The target is the regulatory protein RecX from Leptothrix cholodnii.

Target sequence: MASNRPQLSLKGRALKYLAAREHSRAELARKLAPHAGDPAEIEAVLDDLQARGFLSEARYVASVVHRRAERFGVARIRQELLSKGTPADQMTDALDALRTTELERARELWRRRFGQPPADAREAARQNRFLMSRGFSSDVVRQVLRLADHEHDHDNT

Starting minibinder sequence: EPKFIFKEPKAEDIFEAMKDLYEFGKKNDPELGKRNIKIIFRRMDEEAREKYRKEYEKMIKELEEL

Predicted structure:
């Protein structure tokens, strides 16, 4: 006998979540789990929503890239996608594209946040730590700081 | 805030989702129902919003009166 308490259907709950933003299939399944008595019920809802176009792993990946690429490197974006259960094979093309632009994106972020080459080793370590914490590769970070020094004409000794 | 629009679902499927949330809100929580159907309506494209505008406005009014 089902509970007499009022309940939004699993489909209704899922649609409410999807109306707010894109979701991965795994994230949405996790959010629905407390409200389902049977895991098969969740899978049926998600299959229907995917078939009707409300749910899309590809759109979810694109939404993460759109939100994050200006301020984060590939490693952090990959971590976010993995934490939401995105299958590794469904993020390959997006991550490859992000690697292609990573240096340019890191240079733009550096310009906005610092704008000046490091005056000494302590500042260089600080700028390095910041960019590394955002998930840019160590090779990309080295290139950003090297190019900043090269472009600074006369003030460095 | 960037606006998110449902692109792939048919307008009738989006409206059906809105009706489900309206019925839940009417029965259980009119204020939540009102917020939920507003979110869904805002995610319809312009043509779909015009097609379903009168039904949407009626649902909002009925929930406000509860």
């Amino acid at each position: 006998m089902a509970s007499n308490r009022p309940q939004l259907s699993l489909k209704g709950r899922a649609l409410k979540y999807l109306a707010a933003r894109e979701h991965s299939r795994a994230e949405l399944a996790r959010k629905l789990a407390p409200h389902a008595g049977d895991p098969a019920e969740i899978e049926a809802v998600l299959d229907d929503l995917q078939a009707r176009g409300f749910l899309s792993e590809a759109r979810y990946v694109a939404s993460v890239v759109h939100r994050r690429a200006e301020r984060f490197g590939v490693a952090r974006i990959r971590q976010e996608l993995l934490s939401k259960g995105t299958p590794a094979d469904q993020m390959t093309d997006a991550l490859d594209a992000l690697r292609t632009t990573e240096l340019e994106r890191a240079r733009e972020l550096w310009r906005r946040r610092f704008g000046q080459p490091p005056a000494d080793a302590r500042e260089a370590a600080r700028q390095n730590r910041f960019l590394m914490s955002r998930g840019f590769s160590s090779d990309v970070v080295r290139q950003v700081l090297r190019l900043a020094d090269h472009e600074h004409d006369h003030d460095n000794t | 805030e960037p606006k998110f629009i449902f692109k792939e679902p048919k307008a009738e499927d989006i409206f059906e989702a809105m009706k489900d949330l309206y019925e839940f809100g009417k029965k259980n929580d009119p204020e939540l129902g009102k917020r939920n159907i507003k979110i869904i309506f805002r995610r319809m494209d312009e043509e779909a919003r015009e097609k379903y505008r009168k039904e949407y406005e009626k649902m909002i009014k009925e929930l406000e009166e509860l």

All structures and outcomes here are computed, and each judgment of binding rests on a predicted interface rather than a measurement.

The first candidate introduces P9N+N36E into the starting design, which serves as the initial baseline. Binder Pro9, in a loop, rests against target Gly53 and Phe54, while binder Asn36, in the second helix, grazes target Lys16. The pair is disfavored by the calculation. No reliable bound arrangement emerges, so there are no new contacts to inspect. A polar asparagine may suit the aromatic Phe54 poorly, but its effect cannot be separated from that of the glutamate.

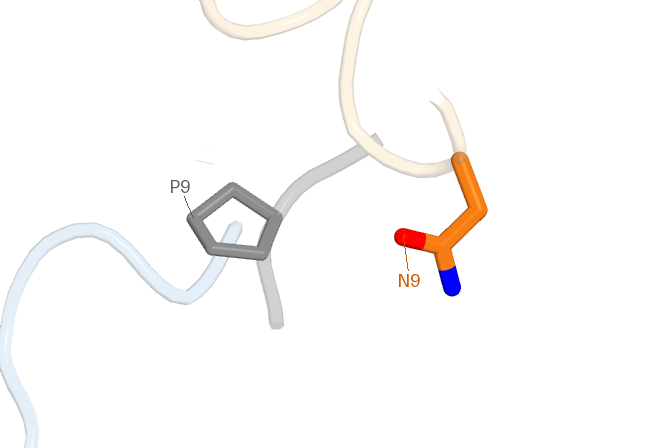
The P9N substitution, with the old side chain in gray and the new one in orange; target residues, blue in the close-ups, are too distant to appear here. Each close-up shows one of several predicted models, with close polar atoms joined by dashes; some don't hold up in repeat predictions, and the text doesn't count them.

The next candidate carries P9V+F24Y. Pro9 again starts against target Gly53 and Phe54, and Phe24, in the binder's first helix, lies against target Gln7 and Leu8. Predicted affinity rises sharply, and both substitutions enter the baseline. Val9 keeps the partners of the proline, while Tyr24 meets target Leu8 and Ser9. Valine plausibly offers a better nonpolar fit beside Phe54, and tyrosine retains a ring while adding a hydroxyl near a partly polar loop. Either or both could supply the gain.

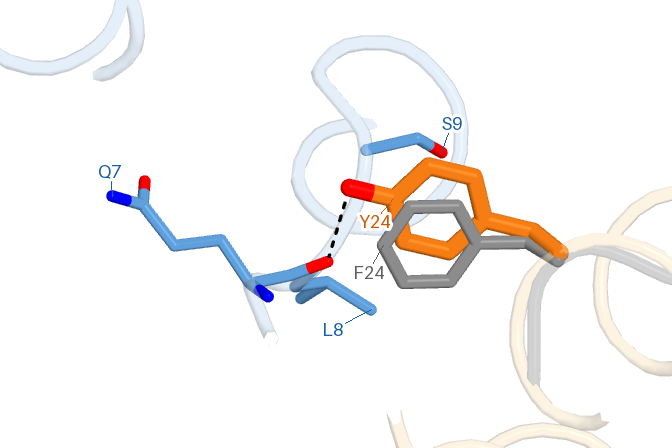
F24Y beside target Gln7, Leu8 and Ser9.

A17M+Y24H alters two positions in the first helix, where Ala17 touches target Phe54 and Tyr24 touches target Leu8 and Ser9. The modelled interface deteriorates. Met17 reaches target Lys11, Leu15, Arg52 and Phe54, and His24 adds hydrogen bonds to the target backbone at Gln7 and Ser9. However, binder Asp20 loses its salt bridge to target Lys11, and binder Glu8 no longer packs against target Arg59. Methionine may crowd the Lys11 region, or histidine may cover Leu8 less well than tyrosine. Added contacts need not make a better design.

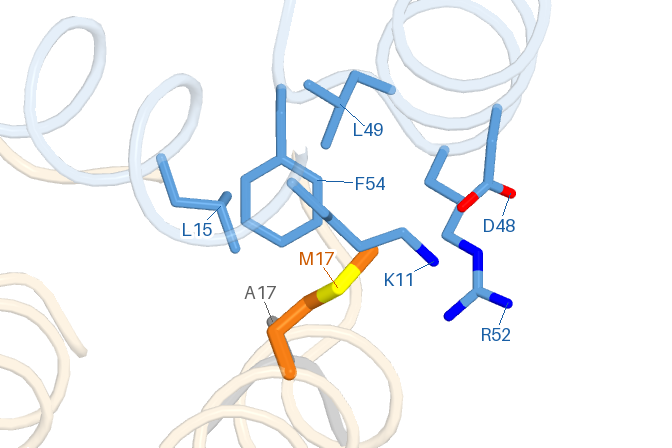
A17M with target Lys11, Leu15, Asp48, Leu49, Arg52 and Phe54.

L32Y+I39W+R43L changes the second helix. Leu32 has no persistent partner, Ile39 grazes target Ala19, and Arg43 both packs against Ala19 and hydrogen-bonds to its backbone. The combination is computed to be unfavorable. Tyr32 gains target Pro6, Gln7 and Leu8, and Trp39 covers target Leu15, Lys16 and Ala19, but Leu43 scarcely reaches the target. A leucine side chain cannot donate the hydrogen bond that arginine does, and this loss may outweigh the new aromatic packing.

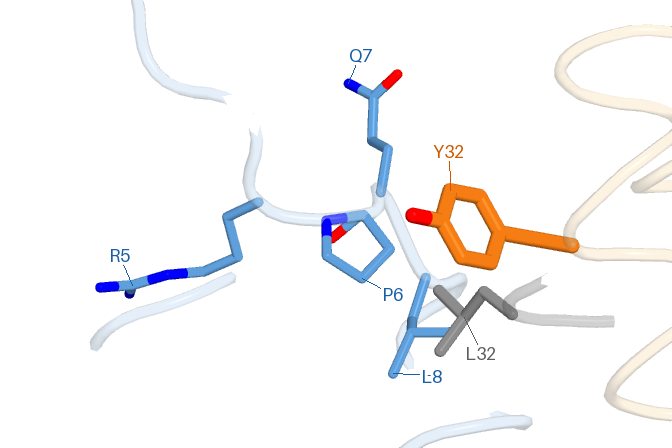
L32Y alongside target Arg5, Pro6, Gln7 and Leu8.

The single substitution L32D places a charge at a binder position with no lasting target contact. Predicted affinity falls. Asp32 also lacks a steady partner, yet the binder adopts a different pose. Direct contacts do not explain the result, although aspartate has a low helix propensity and might unsettle the second helix.

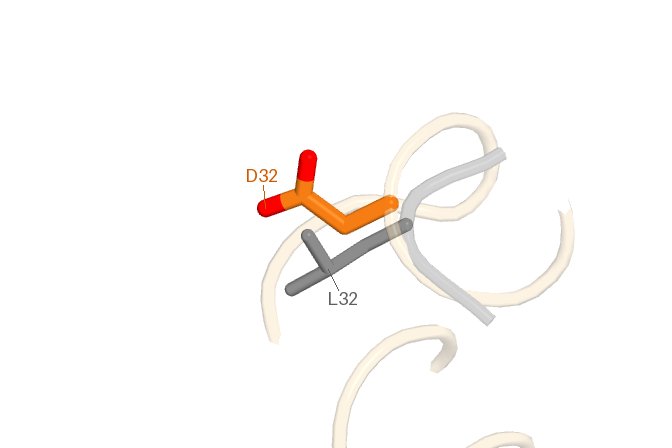
L32D, with no target residue near enough to be shown.

In F6I+K7W+I40M, the residues replaced are Phe6, which sits against target Leu18, Ala19 and Phe54; Lys7, which brushes target Gly53 and Arg59; and Ile40, which contacts target Leu15. The calculation disfavors this candidate. Trp7 finds Phe54 and Met40 keeps Leu15, but Ile6 holds no steady contact. The pose shifts, and binder Phe4 loses its packing against target Ala19 and Glu22. A likely reading is that isoleucine is too short to fill the hydrophobic site of the Phe6 ring.

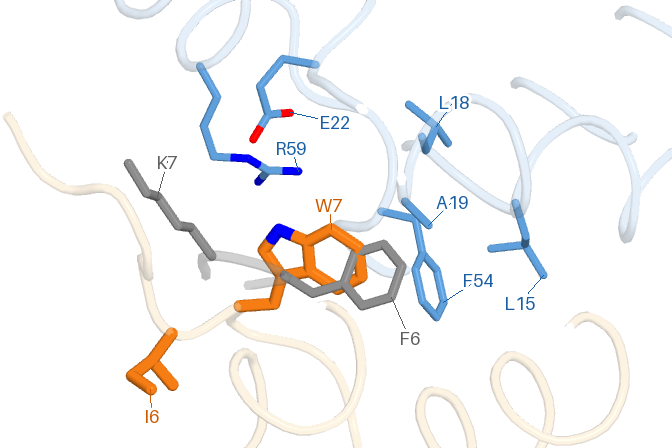
K7W and F6I with target Leu15, Leu18, Ala19, Glu22, Phe54 and Arg59.

Y24H+I39Y+I40W replaces the tyrosine lying against target Leu8 and Ser9, together with the isoleucines near target Ala19 and Leu15. The modelled interface deteriorates severely, and the binder can no longer be placed with confidence. Two large neighboring rings may overfill the space against the target helix, although the histidine could also contribute.

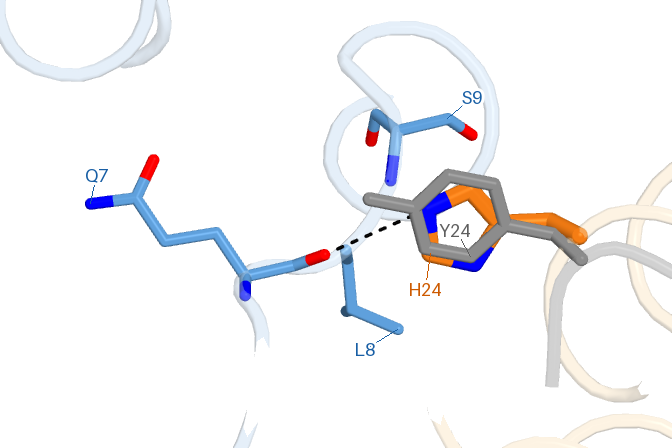
Y24H near target Gln7, Leu8 and Ser9.

The candidate N36Y+I40Q starts from Asn36, which in this baseline packs against target Lys16, and Ile40, which rests on target Leu15. Predicted affinity drops. Tyr36 spans target Leu8 and Lys16, whereas Gln40 only skims target Leu15, Ala19 and Phe54. Placing a polar amide beside this nonpolar patch may be costly, but the two substitutions are not tested apart.

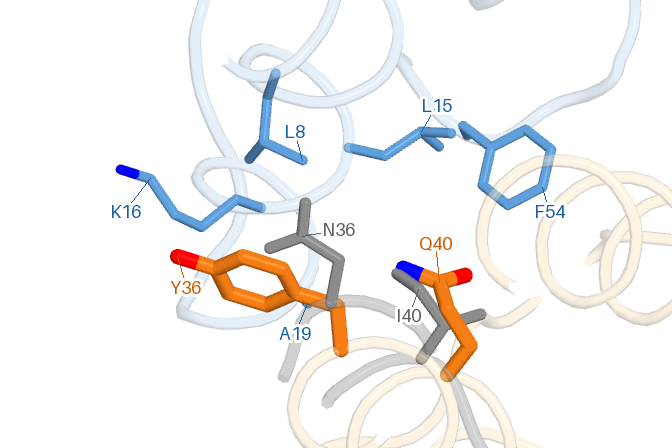
N36Y and I40Q with target Leu8, Leu15, Lys16, Ala19 and Phe54.

N28G removes a side chain in the first helix that has no stable target contact in the baseline. The computed outcome is essentially unchanged, and Asn28 is retained. Gly28 likewise has no steady partner, and new hydrogen bonds at binder Lys7 and Tyr24 bring no net benefit. The side chain appears to contribute little in this setting.

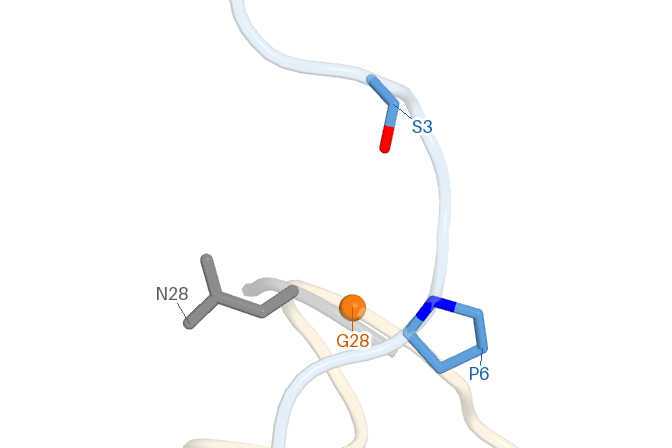
N28G with target Ser3 and Pro6.

A17V+D20Q+I39E affects the contact of Ala17 with target Phe54, the salt bridge from Asp20 to target Lys11, and the light touch of Ile39 on target Ala19. It is computed to be strongly unfavorable, with no dependable pose to examine. Branched valine may fit poorly where alanine sits, glutamine cannot form the salt bridge, and glutamate brings charge toward a nonpolar residue. Any of these could contribute.

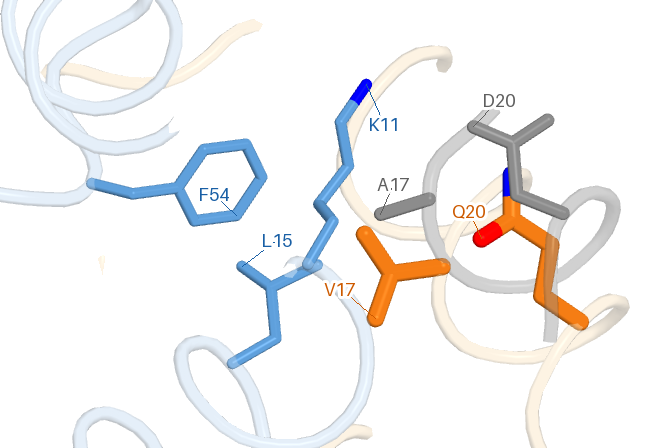
A17V and D20Q with target Lys11, Leu15 and Phe54.

E8A shortens a binder loop residue that packs against target Arg59 and forms a salt bridge with it. The substitution is disfavored by the calculation. Ala8 still touches Arg59 but cannot pair with its charge. The pose shifts, with binder Phe4 losing target Ala19 and Glu22 and binder Val9 losing target Gly53. In this baseline, glutamate seems to position the loop better than alanine does.

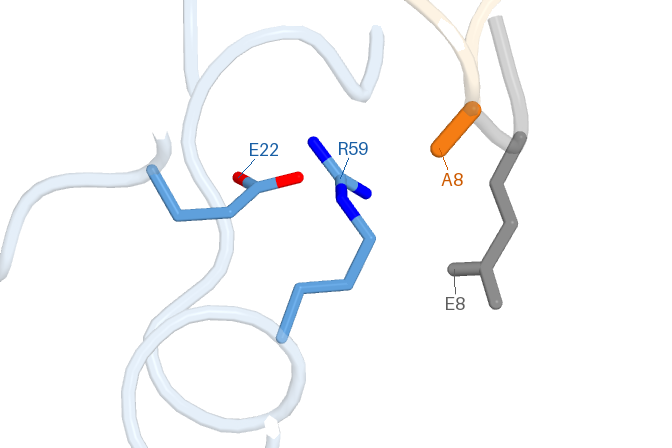
E8A with target Glu22 and Arg59.

F4R+F6I+Y24Q exchanges three aromatic residues. Phe4 lies along target Ala19 through Glu22, Phe6 against target Leu18, Ala19 and Phe54, and Tyr24 against target Leu8 and Ser9. Predicted affinity falls steeply, and no trustworthy complex is obtained. The rings probably supply important packing as a group, though their individual shares remain unknown.

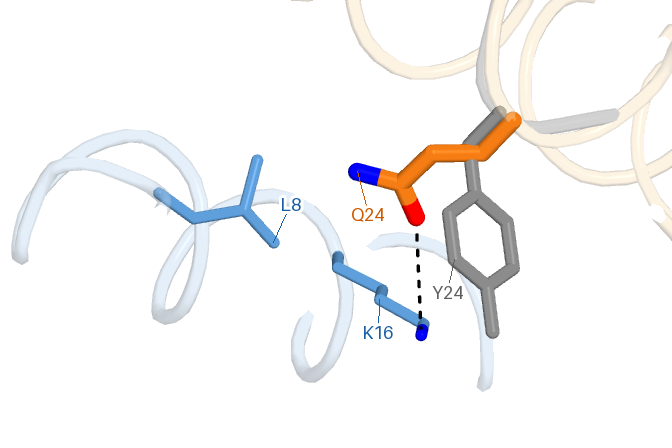
Y24Q with target Leu8 and Lys16.

E8G+N36I+I40L replaces the glutamate paired with target Arg59, the asparagine against target Lys16 and the isoleucine against target Leu15. The modelled interface improves, and all three substitutions join the baseline. Ile36 contacts target Leu8 as well as Lys16, while Gly8 and Leu40 only brush target Arg52 and Ala19, respectively. The backbone of binder Lys7 now hydrogen-bonds to Arg59, and binder Tyr24 to the backbone of target Pro6.

Isoleucine plausibly suits Leu8 and the aliphatic stem of Lys16, and glycine may let the loop adjust in a way that alanine does not. No single substitution can be credited, but this combination evidently tolerates the loss of the salt bridges made by binder Glu8 and Asp20.

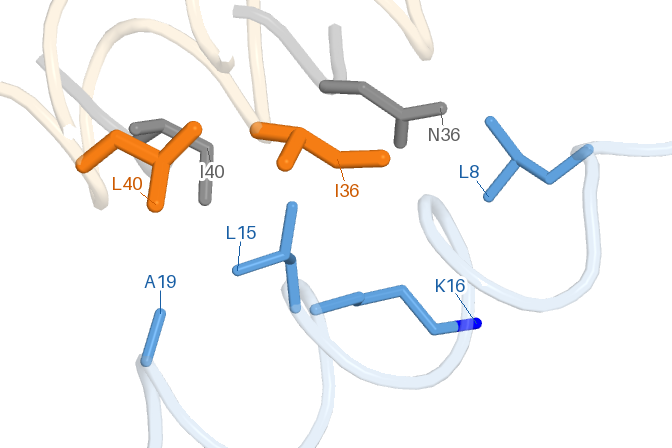
N36I and I40L with target Leu8, Leu15, Lys16 and Ala19.

I39N changes a residue that now packs against target Ala19. It is favored by the calculation and is carried forward. Asn39 keeps the Ala19 contact, binder Leu40 settles against the same residue, and binder Phe4 gains target Ser63. Since the substitution stands alone, the gain belongs to it. No new hydrogen bond accounts for the result, so the benefit may come from allowing other side chains to seat more closely.

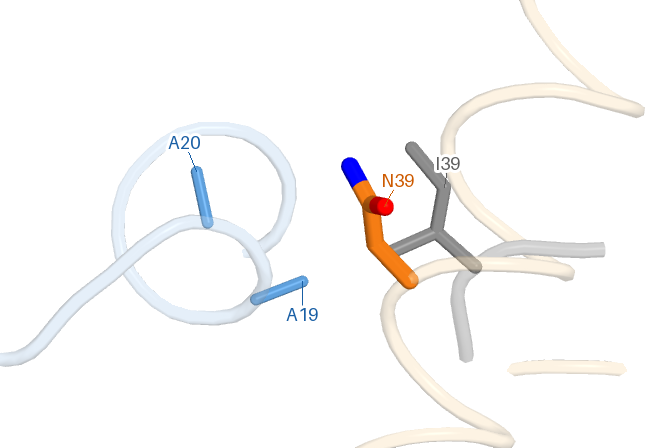
I39N beside target Ala19 and Ala20.

The best design of the series carries E8G+P9V+F24Y+N36I+I39N+I40L. The calculation favors it strongly over the start and predicts its interface with confidence.

Final sequence: EPKFIFKGVKAEDIFEAMKDLYEYGKKNDPELGKRIIKNLFRRMDEEAREKYRKEYEKMIKELEEL

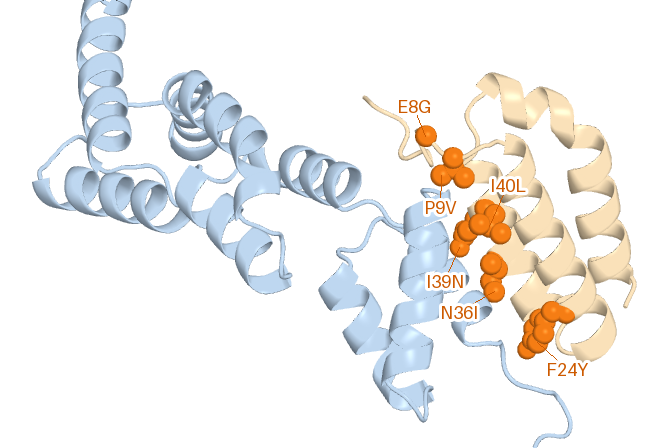
The final complex, with RecX in pale blue, the binder in pale orange and the side chains that differ from the start as orange spheres.

Against RecX, the predictions favor a binder loop with aromatic and compact nonpolar side chains: Phe4 against target Glu22 and Ser63, Phe6 against target Leu18 and Phe54, and Val9 against target Gly53 and Phe54. Target Arg59 is best given a polar partner, either the Glu8 side chain or, in the designs with Gly8, the backbone of binder Lys7. In the binder's first helix, Asp13 and Ile14 also cover Phe54, Asp13 pairs with target Arg52, and Tyr24 offers a ring to target Leu8 and a hydrogen bond to the nearby backbone.

In the second helix, the predictions favor moderate size: aliphatic Ile36 against target Leu8 and Lys16, and Asn39 and Leu40 against target Ala19. Binder Arg43 hydrogen-bonds to the target backbone at Leu18 and Ala19 and pairs with target Glu22. Alanine at binder position 8 and aspartate at 32 are each disfavored alone. On the weaker evidence of combined substitutions, the predictions also argue against removing the rings at 4, 6 and 24, enlarging Ala17, placing bulky aromatics at 39 or 40, and giving up Arg43.